Changing a minibinder against a chemoreceptor zinc-binding domain protein

The target was a chemoreceptor zinc-binding domain-containing protein from Roseobacteraceae, or possibly one domain of it.

Target sequence: MRDAICAHASWTRTFSECIDHGKLEKTSQDISCDDQCDFGKWLAGLSPSANDPAMKKFNMIKAMHTQFHVEAGKIAVHVENGDRASARTGYEAPHFKRMTHSLIINLNDWREDFRRFS

Starting binder: MSDAEIEREARRAYRRFMREVRREGLSPAASAIYAAVGLRLQTGNPRIANRFLEIDREARRRAQ

Folding the sequences together gives this model.
Amino acid sequence: MRDAICAHASWTRTFSECIDHGKLEKTSQDISCDDQCDFGKWLAGLSPSANDPAMKKFNMIKAMHTQFHVEAGKIAVHVENGDRASARTGYEAPHFKRMTHSLIINLNDWREDFRRFS
Amino acid sequence: MSDAEIEREARRAYRRFMREVRREGLSPAASAIYAAVGLRLQTGNPRIANRFLEIDREARRRAQ
């Protein structure tokens, strides 16, 4: 998936289907690692100065992306353990929904900020 | 997408980026990484964004 925004949104919908079927395409360990998706791998290869104030938004969004993978991994552990109910509960939890939506919104805002350079 | 097309798109984006940086008085180095992520998100193509950053690094080396 070349569009990171669509990839994360689509993955989240597919993840719901995986919970329903009790089967994952990746291990919970792989899901929890933010550098196992194409966007995360690409971000990890960048070398921004951690102390540059202009990098605050970059660092914030990178942290949100990391946290998304951490929380998705916790849900995935339930699927691997055969605990579909706990997985569904985690997936439906307000904090996971807010985090998922916030990540997508911030990536979309970043894309729109780039329009001033187009 | 061919290498020539990637080069063309990256240079177009870099010209627009530098115009905006000069107009706003932004820091080119910090702004270049932010713009590269935006470019990746806009085009869906990491090769274009990678080339953009290479062009920036070359330009900054020449300015030393």
């Amino acid at each position: 998936m070349r569009d990171a925004i669509c990839a994360h949104a689509s993955w989240t919908r597919t993840f719901s289907e995986c919970i329903d079927h009790g089967k994952l395409e990746k291990t919970s360990q792989d899901i929890s690692c933010d550098d196992q998706c194409d966007f995360g791998k690409w971000l990890a290869g960048l070398s921004p100065s951690a102390n540059d104030p202009a990098m605050k938004k970059f660092n914030m969004i990178k942290a949100m992306h990391t946290q998304f993978h951490v929380e998705a991994g916790k849900i995935a552990v339930h699927v691997e353990n055969g605990d579909r109910a706990s997985a569904r509960t985690g997936y439906e939890a307000p904090h996971f929904k807010r985090m998922t939506h916030s990540l997508i919104i911030n990536l979309n805002d970043w894309r729109e900020d780039f329009r001033r350079f187009s | 997408m061919s290498d020539a097309e990637i080069e063309r798109e990256a240079r177009r984006a870099y010209r627009r980026f530098m115009r905006e940086v000069r107009r706003e008085g932004l820091s080119p180095a910090a702004s270049a990484i932010y713009a590269a992520v935006g470019l990746r998100l806009q085009t869906g193509n990491p090769r274009i964004a990678n080339r953009f950053l290479e062009i920036d690094r070359e330009a900054r080396r020449r300015a030393q």

All structures and outcomes here were computed, with nothing measured in a lab.

1. The first round paired E20W in binder helix 1 with L39F in helix 2, and it came out behind the starting design in the prediction. E20 had rested against the target's R116 and F117, and binder L39 against target F114. Adding rings beside two phenylalanines can look attractive, but this variant could not be placed on the target with confidence. One or both side chains may have been too bulky. The starting design remained the current lead.

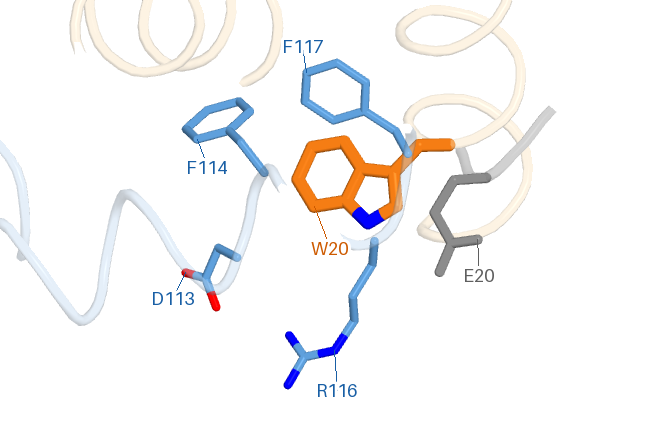
E20W near target D113, F114, R116 and F117, with the old side chain in gray, the new one in orange and target residues in blue. The close-ups each come from a single predicted structure, whose polar contacts are dashed; a bond that most other predictions lack is treated as absent in the text.

2. L41P, in helix 2, was predicted to weaken binding and was dropped. The leucine had nestled among the target's F39, L107, W110 and R111, whereas the proline variant had no reliable bound arrangement. Proline has less reach and lacks the backbone NH that a helix uses for hydrogen bonding, so it probably cost both hydrophobic contact and helix shape.

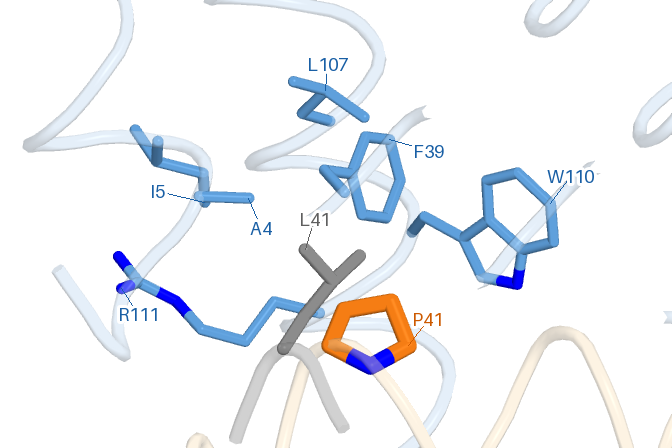
L41P laid onto the earlier design's pose, with target residues including F39, L107, W110 and R111.

3. With A30S, near the start of helix 2, computed binding went up. The alanine had only grazed the target's D52, A54 and M55, and the serine just brushed target P53. The new interaction appeared next door, where binder S31 formed a hydrogen bond to target D52. The benefit may therefore have been indirect, with a small polar residue letting this end of the helix settle against the target's loop. A30S became part of the current lead.

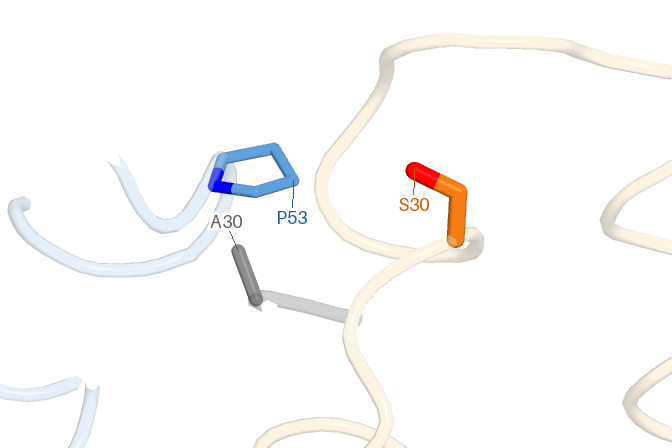
A30S beside target P53, with the old binder laid onto the new pose.

4. Combining L39K and Q42G in helix 2 gave what was expected to be a much weaker binder. Both original side chains had leaned on target F114, and without them no dependable complex emerged. Lysine put a charge where leucine had offered a nonpolar surface, while glycine removed a side chain and tends to loosen helices. Either could have been responsible, and neither was kept.

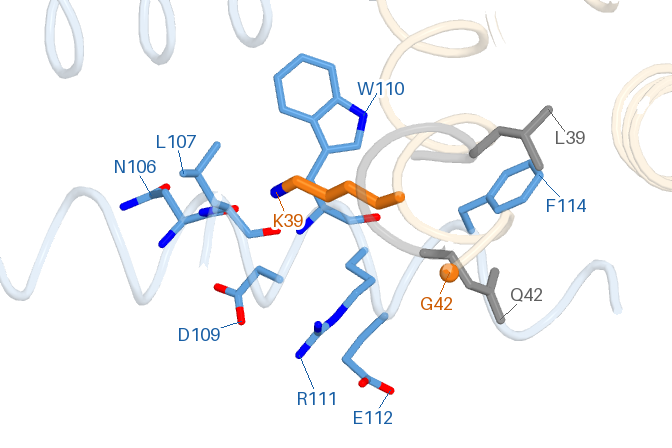
Q42G and L39K laid onto the earlier design's pose, with target residues including W110, R111 and F114.

5. Y34M in helix 2, together with L53K in helix 3, underperformed in silico and was discarded. Y34 had contacted the target's A54, K57, W110 and D113, with a backbone hydrogen bond to W110 and a further hydrogen bond to D113. Binder L53 had only skimmed target L46. Methionine has neither a ring nor a hydroxyl, making the loss of tyrosine the likelier cause, but the variant's placement was uncertain and the changes were not separated.

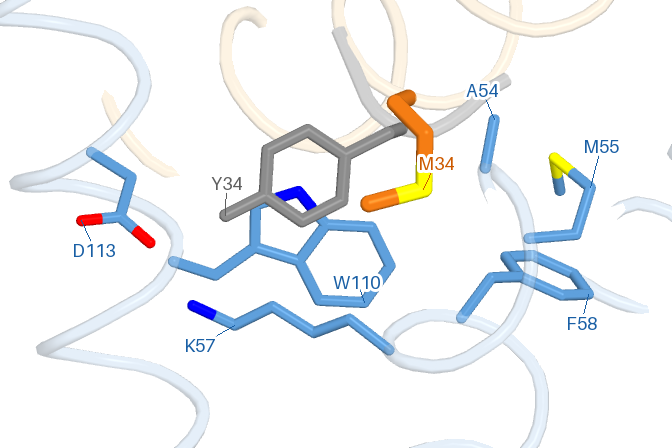
Y34M among target A54, M55, K57, F58, W110 and D113.

6. Q42D, at the end of helix 2, was predicted to strengthen binding. The aspartate preserved the glutamine's contact with target F114 and added both packing and a salt bridge with target R115. Meanwhile, binder R16 gained contact with F114 and binder A35 lost it. Placing a short acidic side chain beside the target's arginine was the most plausible source of the gain. The current lead now carried A30S and Q42D.

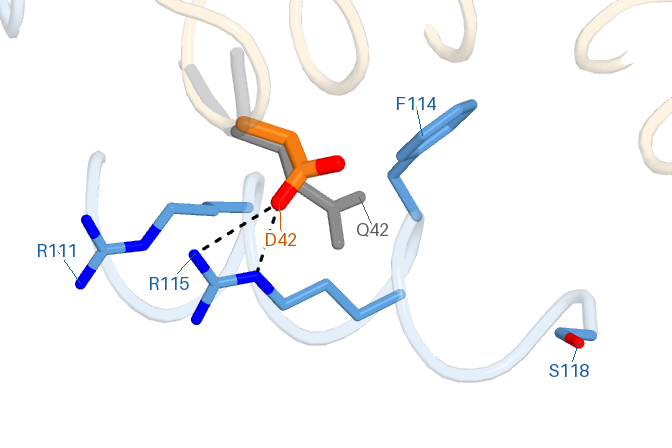
Q42D with target R111, F114, R115 and S118.

7. Computed binding fell sharply when P46A and N50D were made together in helix 3. Both binder positions had engaged target W42, the proline by lying against it and the asparagine through a hydrogen bond. The variant gave no trustworthy pose and was set aside. Disturbing two contacts with the same tryptophan may have been too much, although this round could not divide the blame.

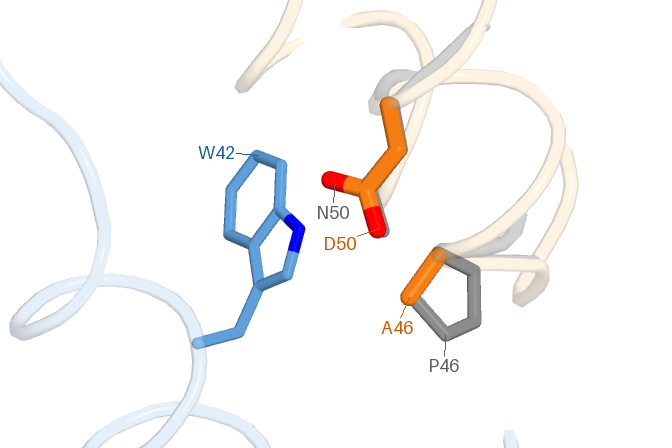
P46A and N50D laid onto the earlier design's pose, next to target W42.

8. D56S, further along helix 3, came out far behind the current lead in the prediction. Neither side chain held a steady contact with the target. Elsewhere, the hydrogen bond to target D52 passed from binder S31 to S30, and binder P28 and A29 lost touch with target A54 and F117, respectively. These shifts did not clearly explain so large a drop. The aspartate, which may have supported the binder's own fold, was retained.

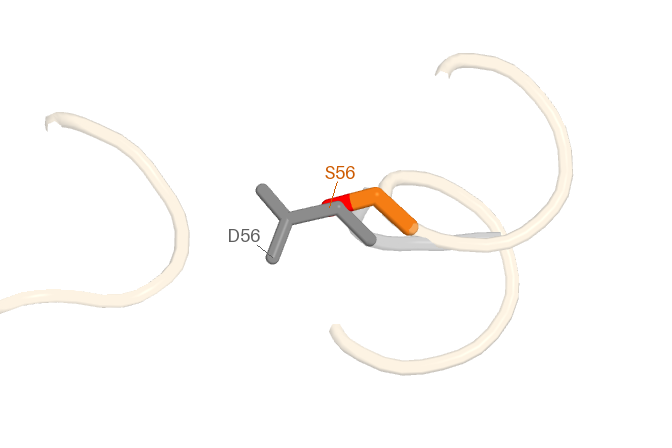
D56S on the binder, with no target residue close enough to be drawn.

9. F17D in helix 1 plus N50D in helix 3 was predicted to weaken binding greatly, so the current lead stood. Binder position 17 merely traded a faint contact with target F117 for one with F114, and D50 still hydrogen-bonded to target W42. The shifts of round 8 recurred, while binder V21 and L26 picked up target F117 and A54, respectively. N50D had now appeared in two large losses, suggesting that a charge there was unwelcome even with the hydrogen bond intact, though neither round isolated it.

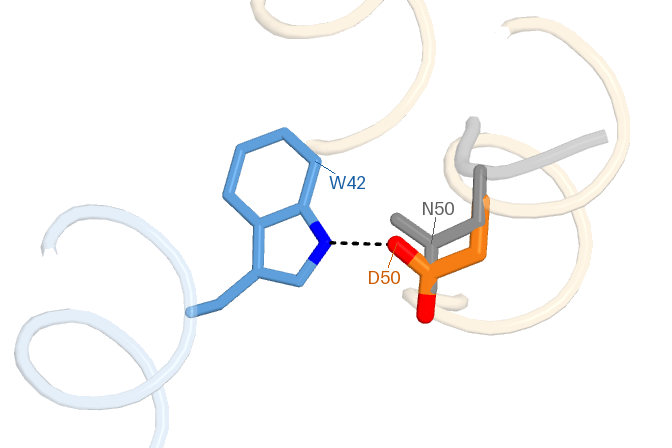
N50D beside target W42.

10. A36V, in the middle of helix 2, underperformed by a wide margin in silico and was rejected. The alanine had made only glancing contact with target W42, yet the valine variant could not be positioned reliably. Valine branches close to the backbone and suits helices less well, so it may have crowded this spot or strained the helix. A light contact does not necessarily mean there is room to fill.

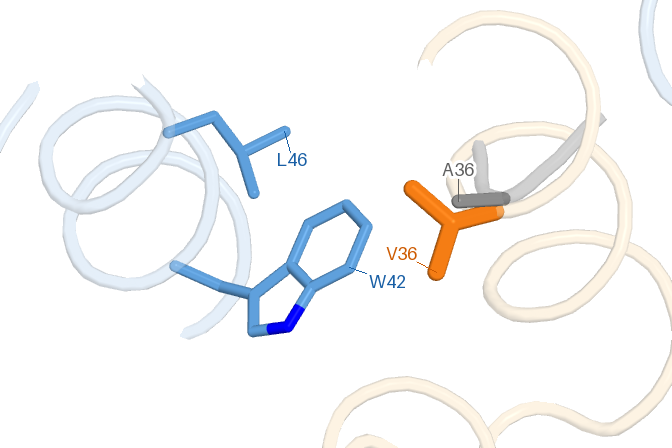
A36V near target W42 and L46.

11. Two changes in helix 1, M18R and E20R, came out ahead in the prediction and joined the current lead. Binder position 18 had no lasting target contact before or after. E20 had lain against target F117, whereas R20 reached target D113, forming a salt bridge and a hydrogen bond to its backbone. Binder R16 lost target F114, and binder A29 lost target F117. The new charge pairing was a reasonable explanation, but a contribution from M18R could not be excluded.

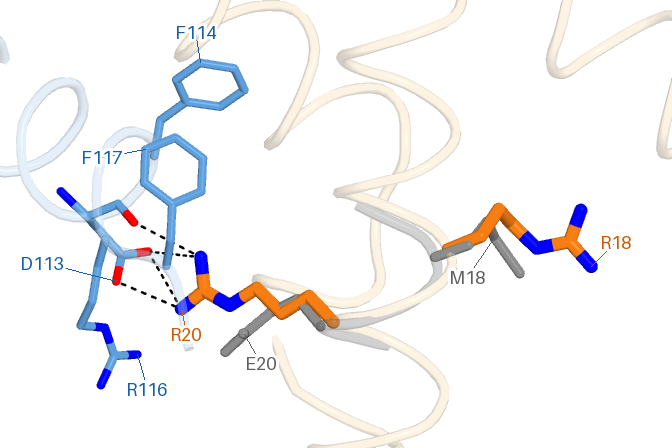
E20R and M18R with target D113, F114, R116 and F117.

12. Y34Q in helix 2, with N45H in the following loop, sent computed binding far down, and neither was kept. Q34 retained the packing and backbone hydrogen bond with target W110 but gave up the tyrosine's contacts with target A54, K57 and D113. Binder position 45 lost only a marginal touch on target R2. Binder V37 gained target F58, but the R20 salt bridge disappeared, as did some packing by binder P28 and I33. As in round 5, the missing tyrosine was the main suspect.

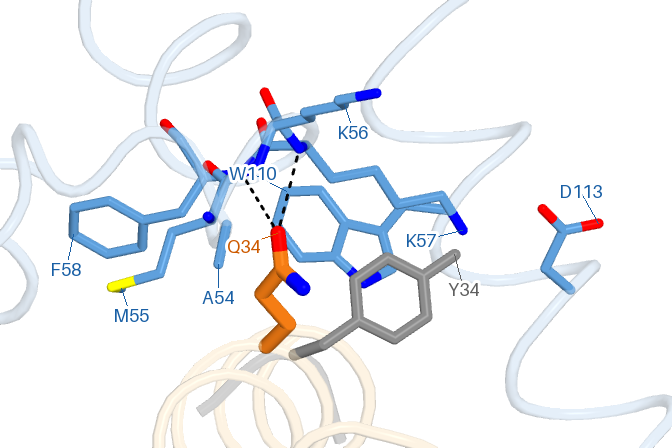
Y34Q with target residues including A54, K57, W110 and D113.

13. The variant with F17D in helix 1 and I48A in helix 3 was expected to be a stronger binder, and it became the current lead. Neither old residue had a steady target contact, and of the new pair only D17 even grazed the target, at F117. The binder seemed instead to resettle: its A13 met target F114, its R16 hydrogen-bonded to the backbone of target F117, and its S27 replaced S31 in bonding to target D52. Binder P28 left target A54 and the R20 salt bridge was lost, so that bridge was apparently dispensable. Finding F17D tolerated here also cast more suspicion on N50D in round 9.

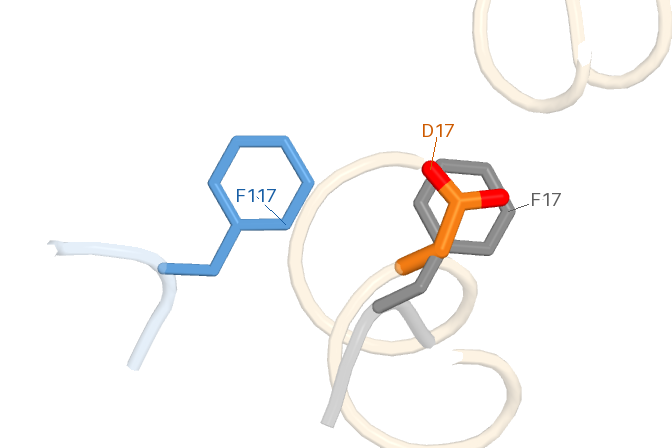
F17D near target F117.

14. N50I, alone in helix 3, was predicted to weaken binding severely and was dropped. The asparagine had hydrogen-bonded to target W42, which an isoleucine side chain cannot do, and no convincing complex was found. Taken with the two N50D variants, this suggested that the position needed a side chain that was both polar and neutral.

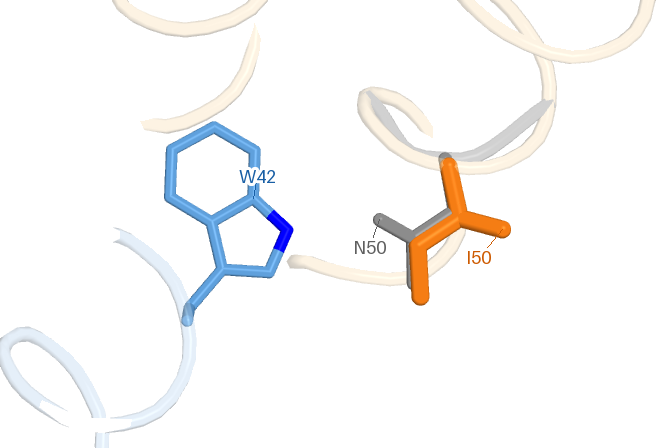
N50I laid onto the earlier design's pose, beside target W42.

15. R40M in helix 2 and A49G in helix 3 together underperformed in silico, leaving the current lead unchanged. Methionine kept the arginine's contacts with the target's F39 and W42. Glycine, however, scarcely reached W42, where alanine had sat snugly, although binder P46 gained contact with that ring. The lost methyl group, a more flexible helix or the missing positive charge could each have contributed.

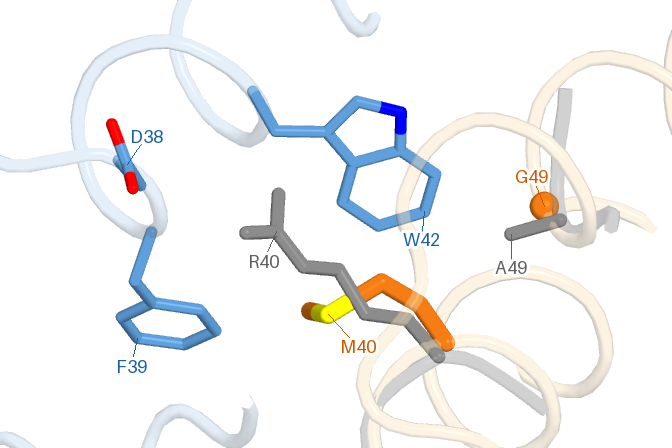
R40M and A49G with target D38, F39 and W42.

16. With L41W in helix 2, computed binding dropped steeply, and the leucine stayed. It had been touching the target's I5, L107, W110 and R111. Tryptophan kept I5, L107 and R111 and extended to target D3 and A4, but lost W110, while binder A35 regained target F114. The large ring probably could not sit where leucine did. Along with L41P, this pointed to a site that preferred a medium-sized, helix-friendly hydrophobic residue.

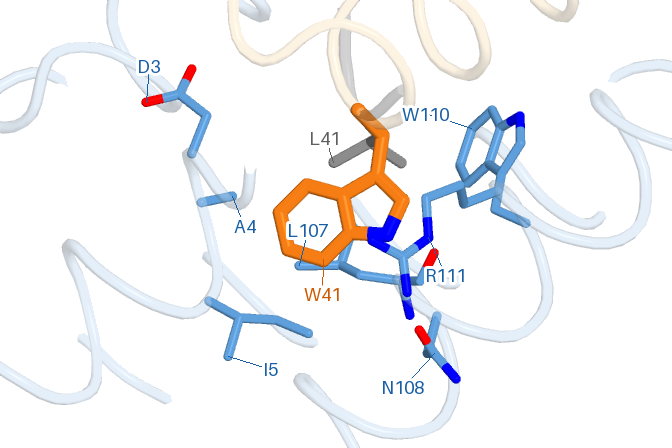
L41W with target residues including D3, A4, I5, L107, W110 and R111.

17. R19N in helix 1, combined with I33Q in helix 2, was expected to be a weaker binder and was not carried forward. R19 had hydrogen-bonded to the backbone of target S118, which the shorter asparagine hardly reached. I33 had covered the target's hydrophobic L46, M55 and F58, whereas Q33 turned to target S47 and bonded to its backbone. Binder S27 also lost its bond to target D52. The new polar contact apparently did not make up for the combined losses.

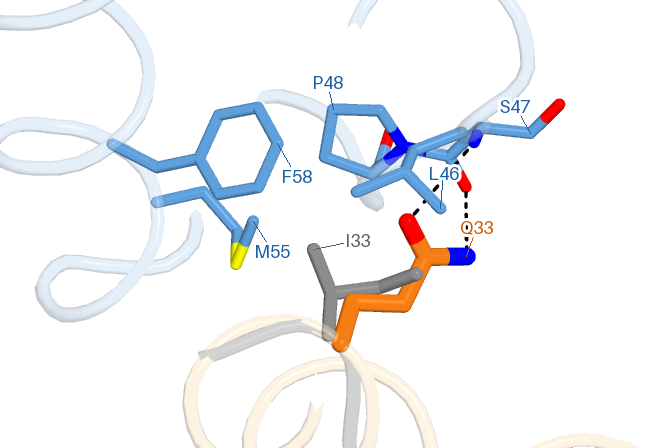
I33Q with target L46, S47, P48, M55 and F58.

18. R16Y, in helix 1, came out behind in the prediction and was rejected. The arginine had pressed against target F117 and hydrogen-bonded to the backbone of target R115 and F117. Tyrosine contacted only target S118. Binder Y34 also lost packing with target D113 and F117, and binder A35 with F117. Arginine's long reach and several hydrogen-bond donors may have helped hold the target's tail against helix 2.

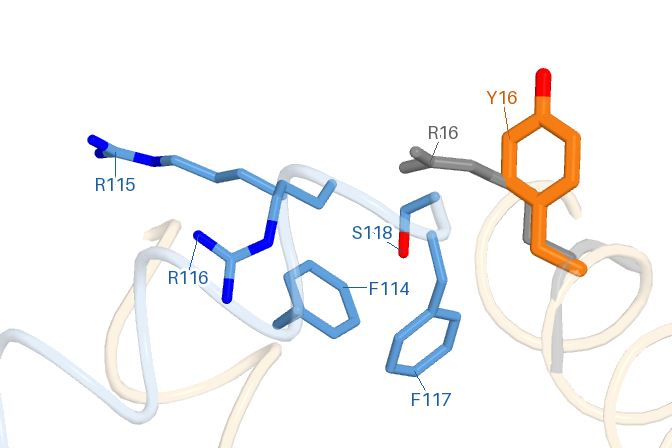
R16Y with target F114, R115, R116, F117 and S118.

The best design overall was the one from round 13, carrying F17D, M18R, E20R, A30S, Q42D and I48A. It came out far ahead of the start in the prediction, with a confidently modelled interface.

Final binder: MSDAEIEREARRAYRRDRRRVRREGLSPASSAIYAAVGLRLDTGNPRAANRFLEIDREARRRAQ

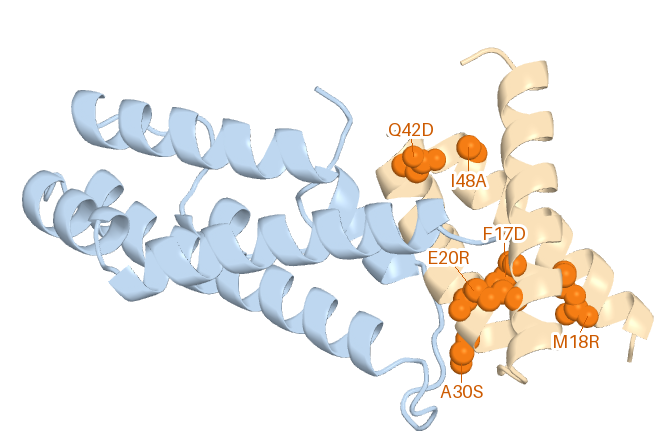
The whole final complex, with the target in pale blue, the binder in pale orange and side chains that differ from the start as orange spheres.

Against this target, the predictions favor a well-fitted hydrophobic face on binder helix 2. That means I33 against target L46, M55 and F58, V37 against target W42, F58 and W110, L39 against target F114, and L41 among target I5, L107, W110 and R111. Tyrosine appears preferred at binder position 34, where it combined packing with a hydrogen bond to target D113, though it was only replaced alongside other changes. Around target W42, the favored binder residues are the small A36 and A49, the long R40 and the neutral, hydrogen-bonding N50.

At the edges, the predictions favor polar binder residues: aspartate at 42 to pair with target R115, serine at 30 beside the loop carrying target D52, and arginine at 16, and perhaps at 19 and 20, to engage the target's tail. They argue against proline or tryptophan at binder position 41, valine at 36, tyrosine at 16, and isoleucine or probably aspartate at 50. Paired changes also cast doubt on glycine in the contacting helices and on polar replacements at 33 and 39. Binder D56 is worth keeping too, since replacing it sharply lowered computed binding even though it had no steady contact with the target.